User: The target is a nitroreductase domain-containing protein from Paenibacillaceae, and the starting design is a 63-residue minibinder.

Target sequence: MTLSNLGPELRSSGSFSGQPVPRQLVLELLNDAVWAPNDGLREPWRFIYADNGGSARLSGLQEPAPAYLIVVMKEESDPYKRDEDFAAVCCLMQNFQLLACERKLGVRRTMKDWIYDRKQMNVFGVQDKERITAVLEIGFWDGDPGATPSAKVAEVKFELL

Starting design: VFFFFFFFFFDGNFLYGIYQHNQQVLRYLDENPGLSPEERLEIIREAIRWQYELSEEFYERFH

Predicted structure:
């Protein structure tokens, strides 16, 4: 069974046009994306959005983009809850990327070194019992996205014990 | 199919189950290029909702 080769169409690189991203579009995508599986209905996520003048505060920390979505998660001390919550946030980000692709909105998920610096996190309003999971650089792509070869077949490594 | 997918969620590996389901959805969309943008979007929304509902049933039973 060959898995879908639509993965290359979920492009995560390229140049943004600079065209403003409608804030309402991002909110619509988030309203659908937050229906991610999450243990105990903890909803361990929150979002910090930066566009227009707010996006300038990320200059030098991120590549240029019309908007940024800082994806924040609560830090749980219990290892099981921590893993489940991280998985939940990852599912949410995948939902967001799939939905954005269908709306022709480009998304680059980034995990730059600065997001692990507590001092920098606090500057953007991330609290001590929280962490940044990722920063999504958001914008409409400049020009046609180049064709990405889709010849690759997903392969599963499998071992029987 | 439902039992197999539920088994992955039941085993606590819902990320792998989500991955498999998303790959199936993406393949369906690729194999049906005549679908409108609105139809494609709704298929993705339904997949998201279904995954959420399965996880909710899992967590209610075992937490």
């Amino acid at each position: 069974m060959t898995l879908s080769n639509l993965g290359p169409e979920l492009r995560s690189s390229g140049s943004f046009s600079g065209q403003p991203v409608p804030r309402q579009l991002v909110l619509e995508l988030l309203n659908d994306a937050v229906w991610a599986p999450n243990d105990g209905l903890r909803e361990p996520w929150r979002f910090i959005y930066a566009d227009n003048g707010g996006s300038a505060r990320l200059s030098g920390l991120q590549e240029p983009a019309p908007a940024y979505l800082i994806v924040v998660m609560k830090e749980e001390s219990d290892p099981y809850k921590r893993d489940e919550d991280f998985a939940a946030v990852c599912c949410l980000m995948q939902n967001f990327q799939l939905l954005a692709c269908e709306r022709k909105l480009g998304v680059r998920r980034t995990m730059k070194d600065w997001i692990y610096d507590r001092k920098q996190m606090n500057v953007f309003g991330v609290q001590d019992k929280e962490r940044i999971t990722a920063v999504l650089e958001i914008g409409f792509w400049d020009g046609d996205p180049g064709a990405t070869p889709s010849a690759k077949v997903a392969e599963v490594k499998f071992e029987l014990l | 199919v439902f039992f197999f997918f539920f088994f992955f969620f039941f085993d606590g590996n819902f990320l792998y189950g989500i991955y498999q389901h998303n790959q199936q959805v993406l393949r369906y969309l690729d194999e049906n290029p005549g679908l409108s943008p609105e139809e494609r979007l709704e298929i993705i929304r339904e997949a998201i909702r279904w995954q959420y509902e399965l996880s909710e049933e899992f967590y209610e039973r075992f937490h």

How does this design sit on the target?

Advisor: The binder has two helices, but it cannot be placed on the target with confidence, so no starting contacts can be assigned. Every structure and binding change discussed here is a computational prediction rather than an experimental observation. Each candidate is compared with the reference, meaning the best design so far.

User: The first candidate changes the binder with Asn22Gly, Arg45Leu, Tyr52Ala and His63Tyr. What happens?

Advisor: Computed binding goes down. The first helix gains a flexible glycine, the second loses a charge and an aromatic ring, and the last residue becomes tyrosine. Neither design has a reliable placement, so contacts cannot explain the drop.

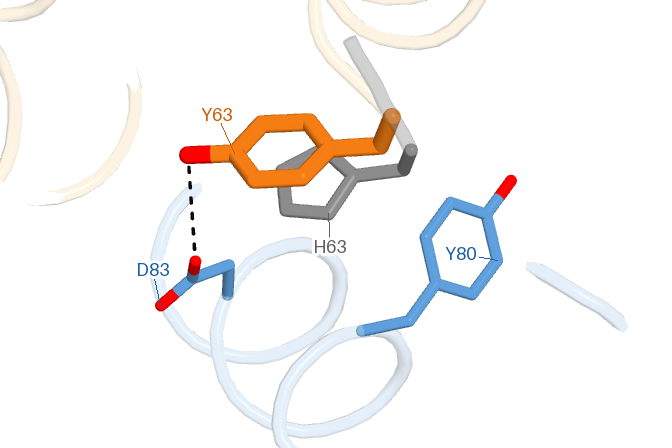
His63Tyr is shown with target Tyr80 and Asp83, the old binder overlaid on the new pose, with the old side chain gray, the new one orange and target residues blue. In every panel, a dashed line is a polar contact in that particular model; the text counts only contacts that most of the models share.

User: What about Gln23Arg, Arg40Gly and Ser55Asp?

Advisor: This set is expected to hurt. It adds a positive charge to the first helix and puts glycine and aspartate, both poor helix formers, in the second. That might weaken the helix, but there is no dependable interface to examine.

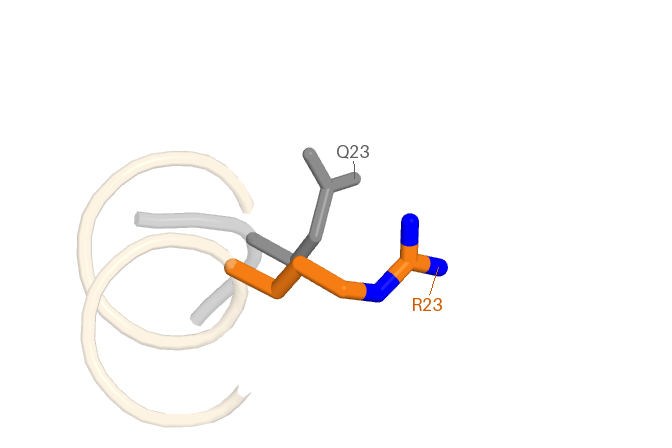
Gln23Arg is shown with the old binder overlaid on the new pose and no target residue near enough to draw.

User: And Phe14Lys, Arg27Trp and Arg45Lys?

Advisor: Together they lower computed binding. The first helix trades an aromatic ring for a charge at position 14 and does the reverse at 27, while position 45 in the second helix stays positive. The placement remains uncertain, leaving the cause open.

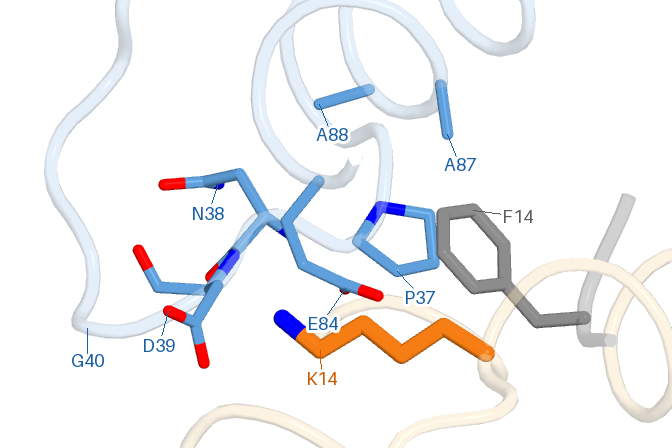
Phe14Lys is shown with target residues including Pro37, Asp39, Glu84 and Ala87.

User: What does Pro37Glu do alone?

Advisor: Computed binding is essentially unchanged, and the starting design stays the reference. Swapping a rigid proline for an acidic side chain early in the binder's second helix still gives no settled position on the target.

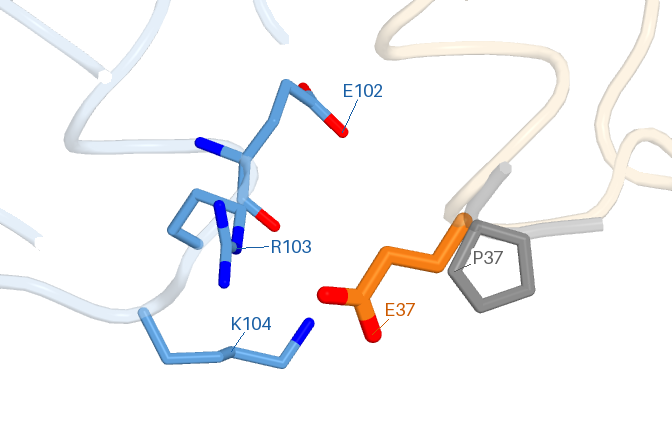
Binder Pro37Glu is shown with target Glu102, Arg103 and Lys104.

User: How does Gln51Asn fare?

Advisor: It is expected to hurt. This second-helix residue keeps its amide but becomes one carbon shorter. Asparagine suits helices less well than glutamine, a possible reason, though no trustworthy contacts are available.

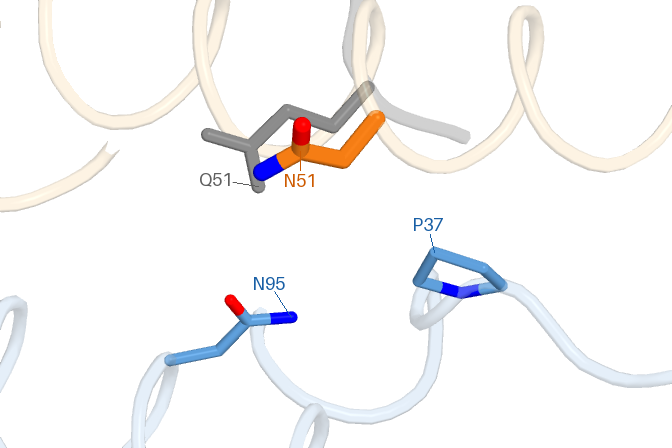
Gln51Asn is shown with target Pro37 and Asn95.

User: What about Phe14Leu, Arg45Ile, Ile48Gln and His63Trp?

Advisor: Computed binding falls. The first helix loses a ring, the chain's end gains a larger one, and in the second helix position 45 turns nonpolar as 48 turns polar. The docking is unresolved, and no one substitution can be blamed.

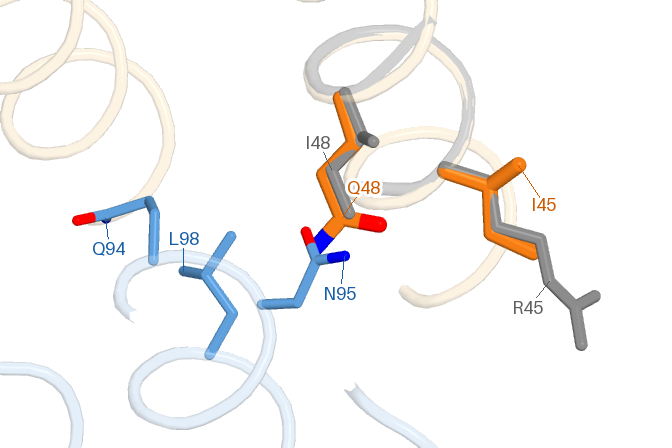
Ile48Gln and Arg45Ile are shown with target Gln94, Asn95 and Leu98, the old binder overlaid on the new pose.

User: Suppose the candidate carries Gly12Lys, Phe14Tyr, Asp30Leu and His63Tyr?

Advisor: That combination is expected to hurt. It replaces a loop glycine, adds a hydroxyl and removes a charge in the first helix, and changes the terminal ring. How any of these meets the target is unclear.

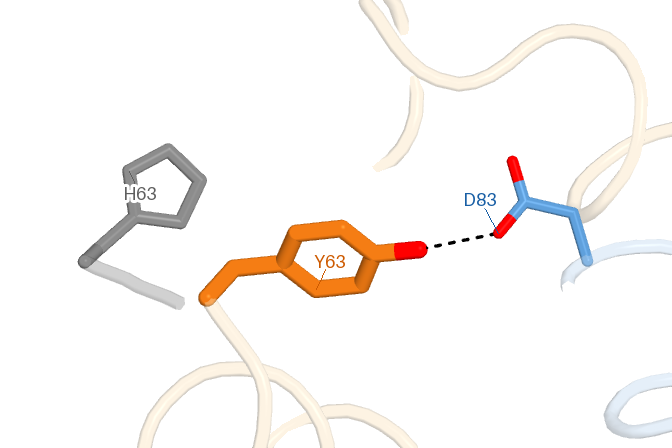
His63Tyr is shown with target Asp83, the old binder overlaid on the new pose.

User: And Phe14Glu, Ile48Met and Tyr52Trp?

Advisor: Computed binding goes down. An acid replaces a ring in the first helix, while the second gains a flexible methionine and a bulky tryptophan. Without a credible pose, the loss has no structural explanation.

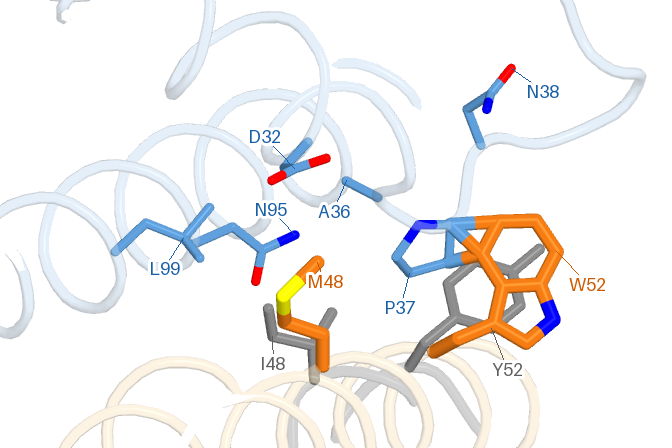
Tyr52Trp and Ile48Met are shown with target residues including Ala36, Pro37, Asn95 and Leu99, the old binder overlaid on the new pose.

User: What comes of Arg40His, Gln51Arg and Ser55Leu?

Advisor: These are expected to hurt. They move a positive charge along the second helix and enlarge a small side chain, and the binder's location remains undetermined.

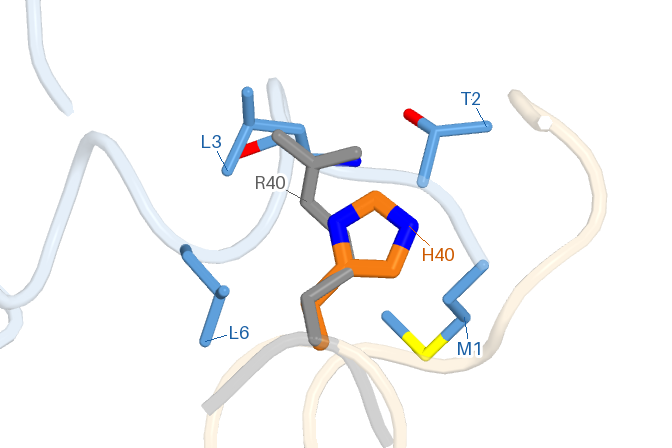
Arg40His is shown with target Met1, Thr2, Leu3 and Leu6, the old binder overlaid on the new pose.

User: What about Leu26Phe by itself?

Advisor: It brings computed binding down. A rigid ring may fit this first-helix position less well than leucine, but the placement is too doubtful to show why.

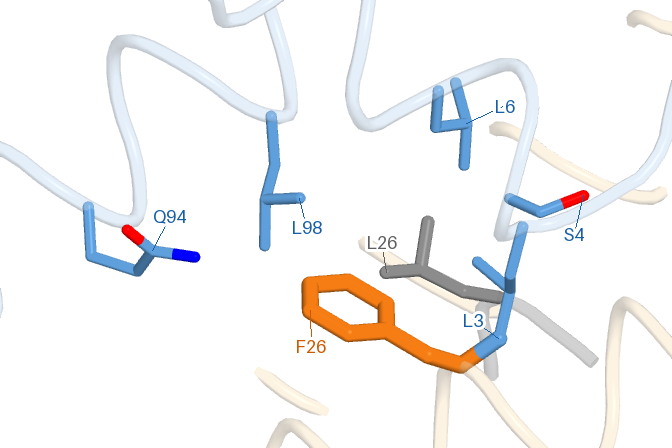
Leu26Phe is shown with target residues including Leu3, Leu6, Gln94 and Leu98.

User: How about Leu26Arg, Ile44Val, Arg45Ile and Ile48Tyr?

Advisor: This candidate is expected to hurt, so the reference is still the starting design. It adds a charge to the first helix and reshapes one side of the second, again without contacts firm enough to interpret.

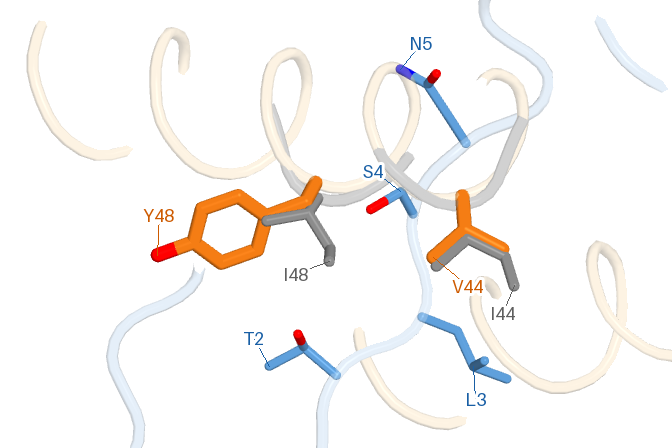
Ile48Tyr and Ile44Val are shown with target Thr2, Leu3, Ser4 and Asn5, the old binder overlaid on the new pose.

User: What does Tyr52Phe do alone?

Advisor: Computed binding goes up, and this candidate becomes the reference. The binder now has a well-defined placement, with Phe52 in its second helix resting against target Trp35 and Leu41. The substitution removes only a hydroxyl. Burying that group without a hydrogen-bond partner is costly, so this nonpolar patch plausibly prefers the plain ring. Alanine and tryptophan here appeared only in losing combinations, which cannot establish their individual effects.

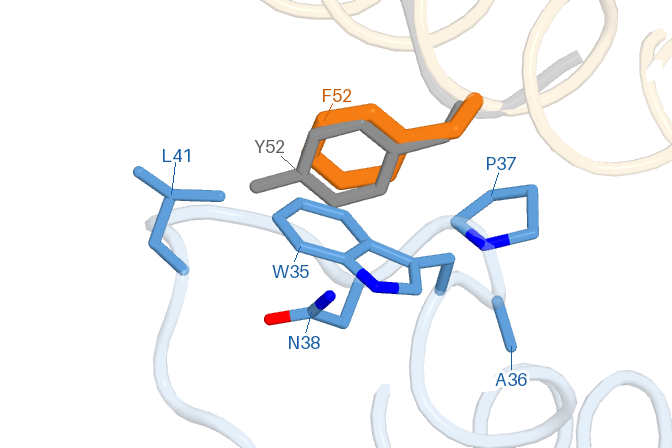
Tyr52Phe is shown with target Trp35, Ala36, Pro37, Asn38 and Leu41.

User: And Leu15Trp?

Advisor: It is expected to help greatly, and it joins Phe52 in the reference. In the binder's first helix, Leu15 touches only target Ala87. Tryptophan keeps that contact, extends to target Pro37, Glu84, Ala88 and Cys91, and forms a hydrogen bond with Glu84. The small alanine and cysteine side chains probably leave room that a broad indole ring fills better than leucine, and the ring's NH can serve as a hydrogen-bond donor.

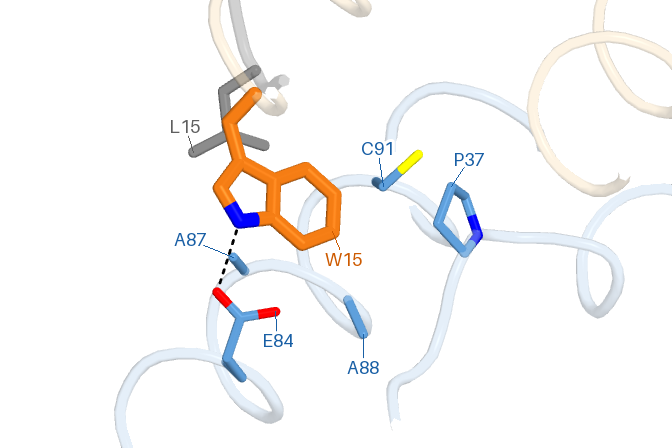
Leu15Trp is shown with target Pro37, Glu84, Ala87, Ala88 and Cys91.

User: What about Asp30Ala, Pro37Gln, Ile44Lys and Glu56Gln?

Advisor: Computed binding rises, and all four are carried forward. In the second helix, binder Ile44 lies against target Leu98, Leu99 and Glu102. Lysine gives up Leu99 but adds salt bridges to target Glu9 and Glu102 and a hydrogen bond to the Leu98 backbone. Binder Gln37 touches target Glu102 and hydrogen-bonds to its backbone, where proline has no lasting contact. Binder position 56 goes from grazing target Leu41 to grazing Asn38 as well, and position 30 in the first helix has no steady partner either way.

Elsewhere, binder Ile18, Gln23 and Leu26 gain contacts with target Pro37, Leu6 and Glu9, respectively. Binder Trp15 stops packing against target Glu84, and binder His63 loses a hydrogen bond to target Asp39. Removing two acids and adding a lysine may suit this acidic site, but the credit belongs to the set.

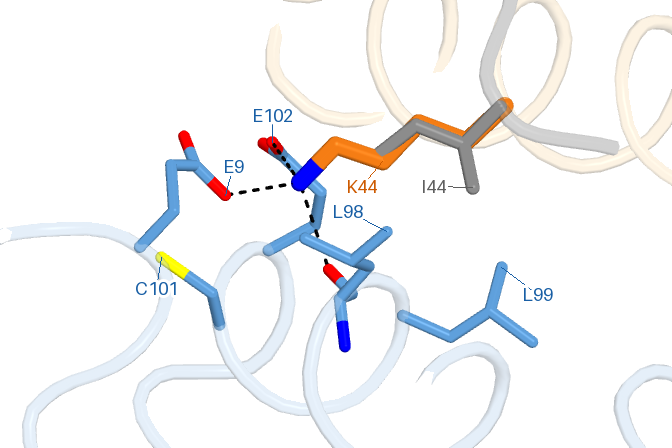
Ile44Lys is shown with target Glu9, Leu98, Leu99, Cys101 and Glu102.

User: How do Phe8Asn, Leu54Lys and Ser55Gly fare?

Advisor: They are expected to help, and the reference takes on all three. Binder positions 8, in a loop, and 54, in the second helix, make no consistent target contact before or after. Neighboring Ser55 sits against target Pro37, which glycine only brushes.

Meanwhile, binder Phe52 reaches target Ala36, binder Tyr59 meets target Pro37, and binder Gln56 hydrogen-bonds to the backbone of target Asn38. Binder Gln23 leaves target Leu6, and binder His63 loses its packing and hydrogen bond with target Tyr80. Dropping the serine side chain may let the helix settle closer to the target loop, although no candidate tests this alone.

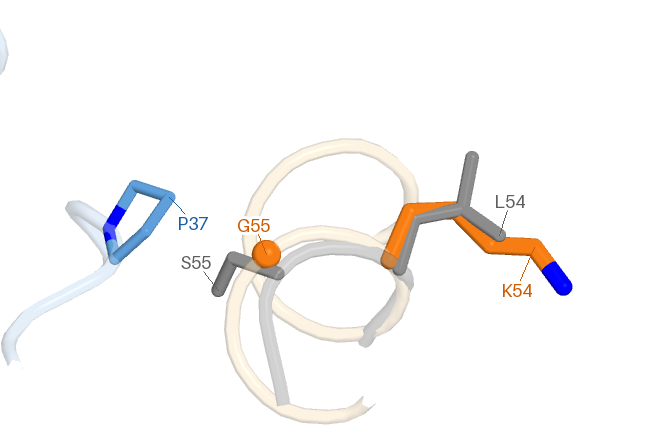
Ser55Gly and Leu54Lys are shown with target Pro37.

User: What happens with Lys44Ile?

Advisor: Computed binding holds about level, so the reference keeps Lys44. Isoleucine loses the salt bridges to target Glu9 and Glu102 and the backbone hydrogen bond to Leu98, but regains packing on Leu99. Binder Ile18 picks up target Cys91, binder Leu41 picks up target Arg103, and binder Leu26 trades target Glu9 for Leu10. Added packing seems to offset the lost polar bonds, which cautions against crediting lysine alone for the earlier gain.

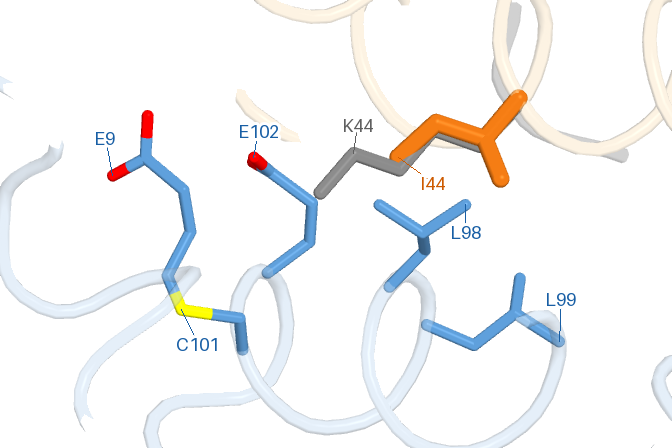
Lys44Ile is shown with target Glu9, Leu98, Leu99, Cys101 and Glu102.

User: Which design is best overall?

Advisor: It is the one carrying Phe8Asn, Leu15Trp, Asp30Ala, Pro37Gln, Ile44Lys, Tyr52Phe, Leu54Lys, Ser55Gly and Glu56Gln. Its computed binding is far above the starting design's, and its interface is predicted with confidence.

Final design: VFFFFFFNFFDGNFWYGIYQHNQQVLRYLAENPGLSQEERLEIKREAIRWQFEKGQEFYERFH

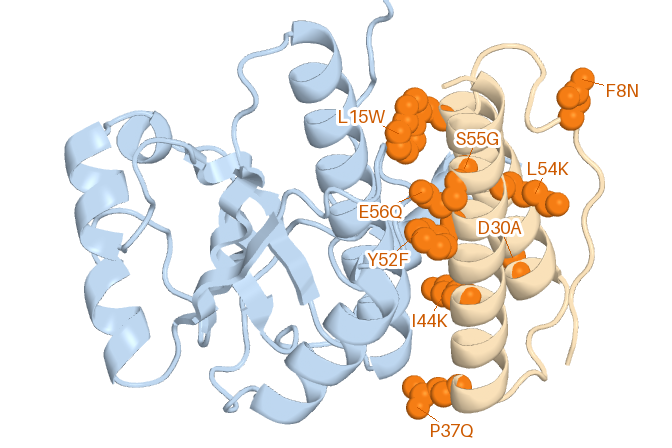
The whole final complex is shown with the target pale blue, the binder pale orange and side chains that differ from the start as orange spheres.

User: What does this target want from a binder?

Advisor: The predictions most clearly favor two aromatic anchors, each supported by a single substitution: tryptophan at binder position 15, over target Pro37, Ala87, Ala88 and Cys91, and phenylalanine at 52, against target Trp35, Ala36 and Leu41. Binder Phe14, Ile18 and Tyr59 also surround target Pro37, while nonpolar binder Leu26, Leu41 and Ile48 cover the patch around target Leu98 and Leu99.

The favored design meets the target's acids with positive charges. Binder Arg40 and Lys44 pair with target Glu9 and Glu102, and binder Arg45 with target Asp32, though isoleucine does about as well at 44. Glutamines at binder positions 37 and 56 bond to the target backbone, and glycine at 55 may make room, but their support comes from combined substitutions.

The predictions argue against tyrosine at binder position 52 and the smaller leucine at 15. They also disfavor phenylalanine at 26 and asparagine at 51, though that evidence comes only from designs whose placement is uncertain.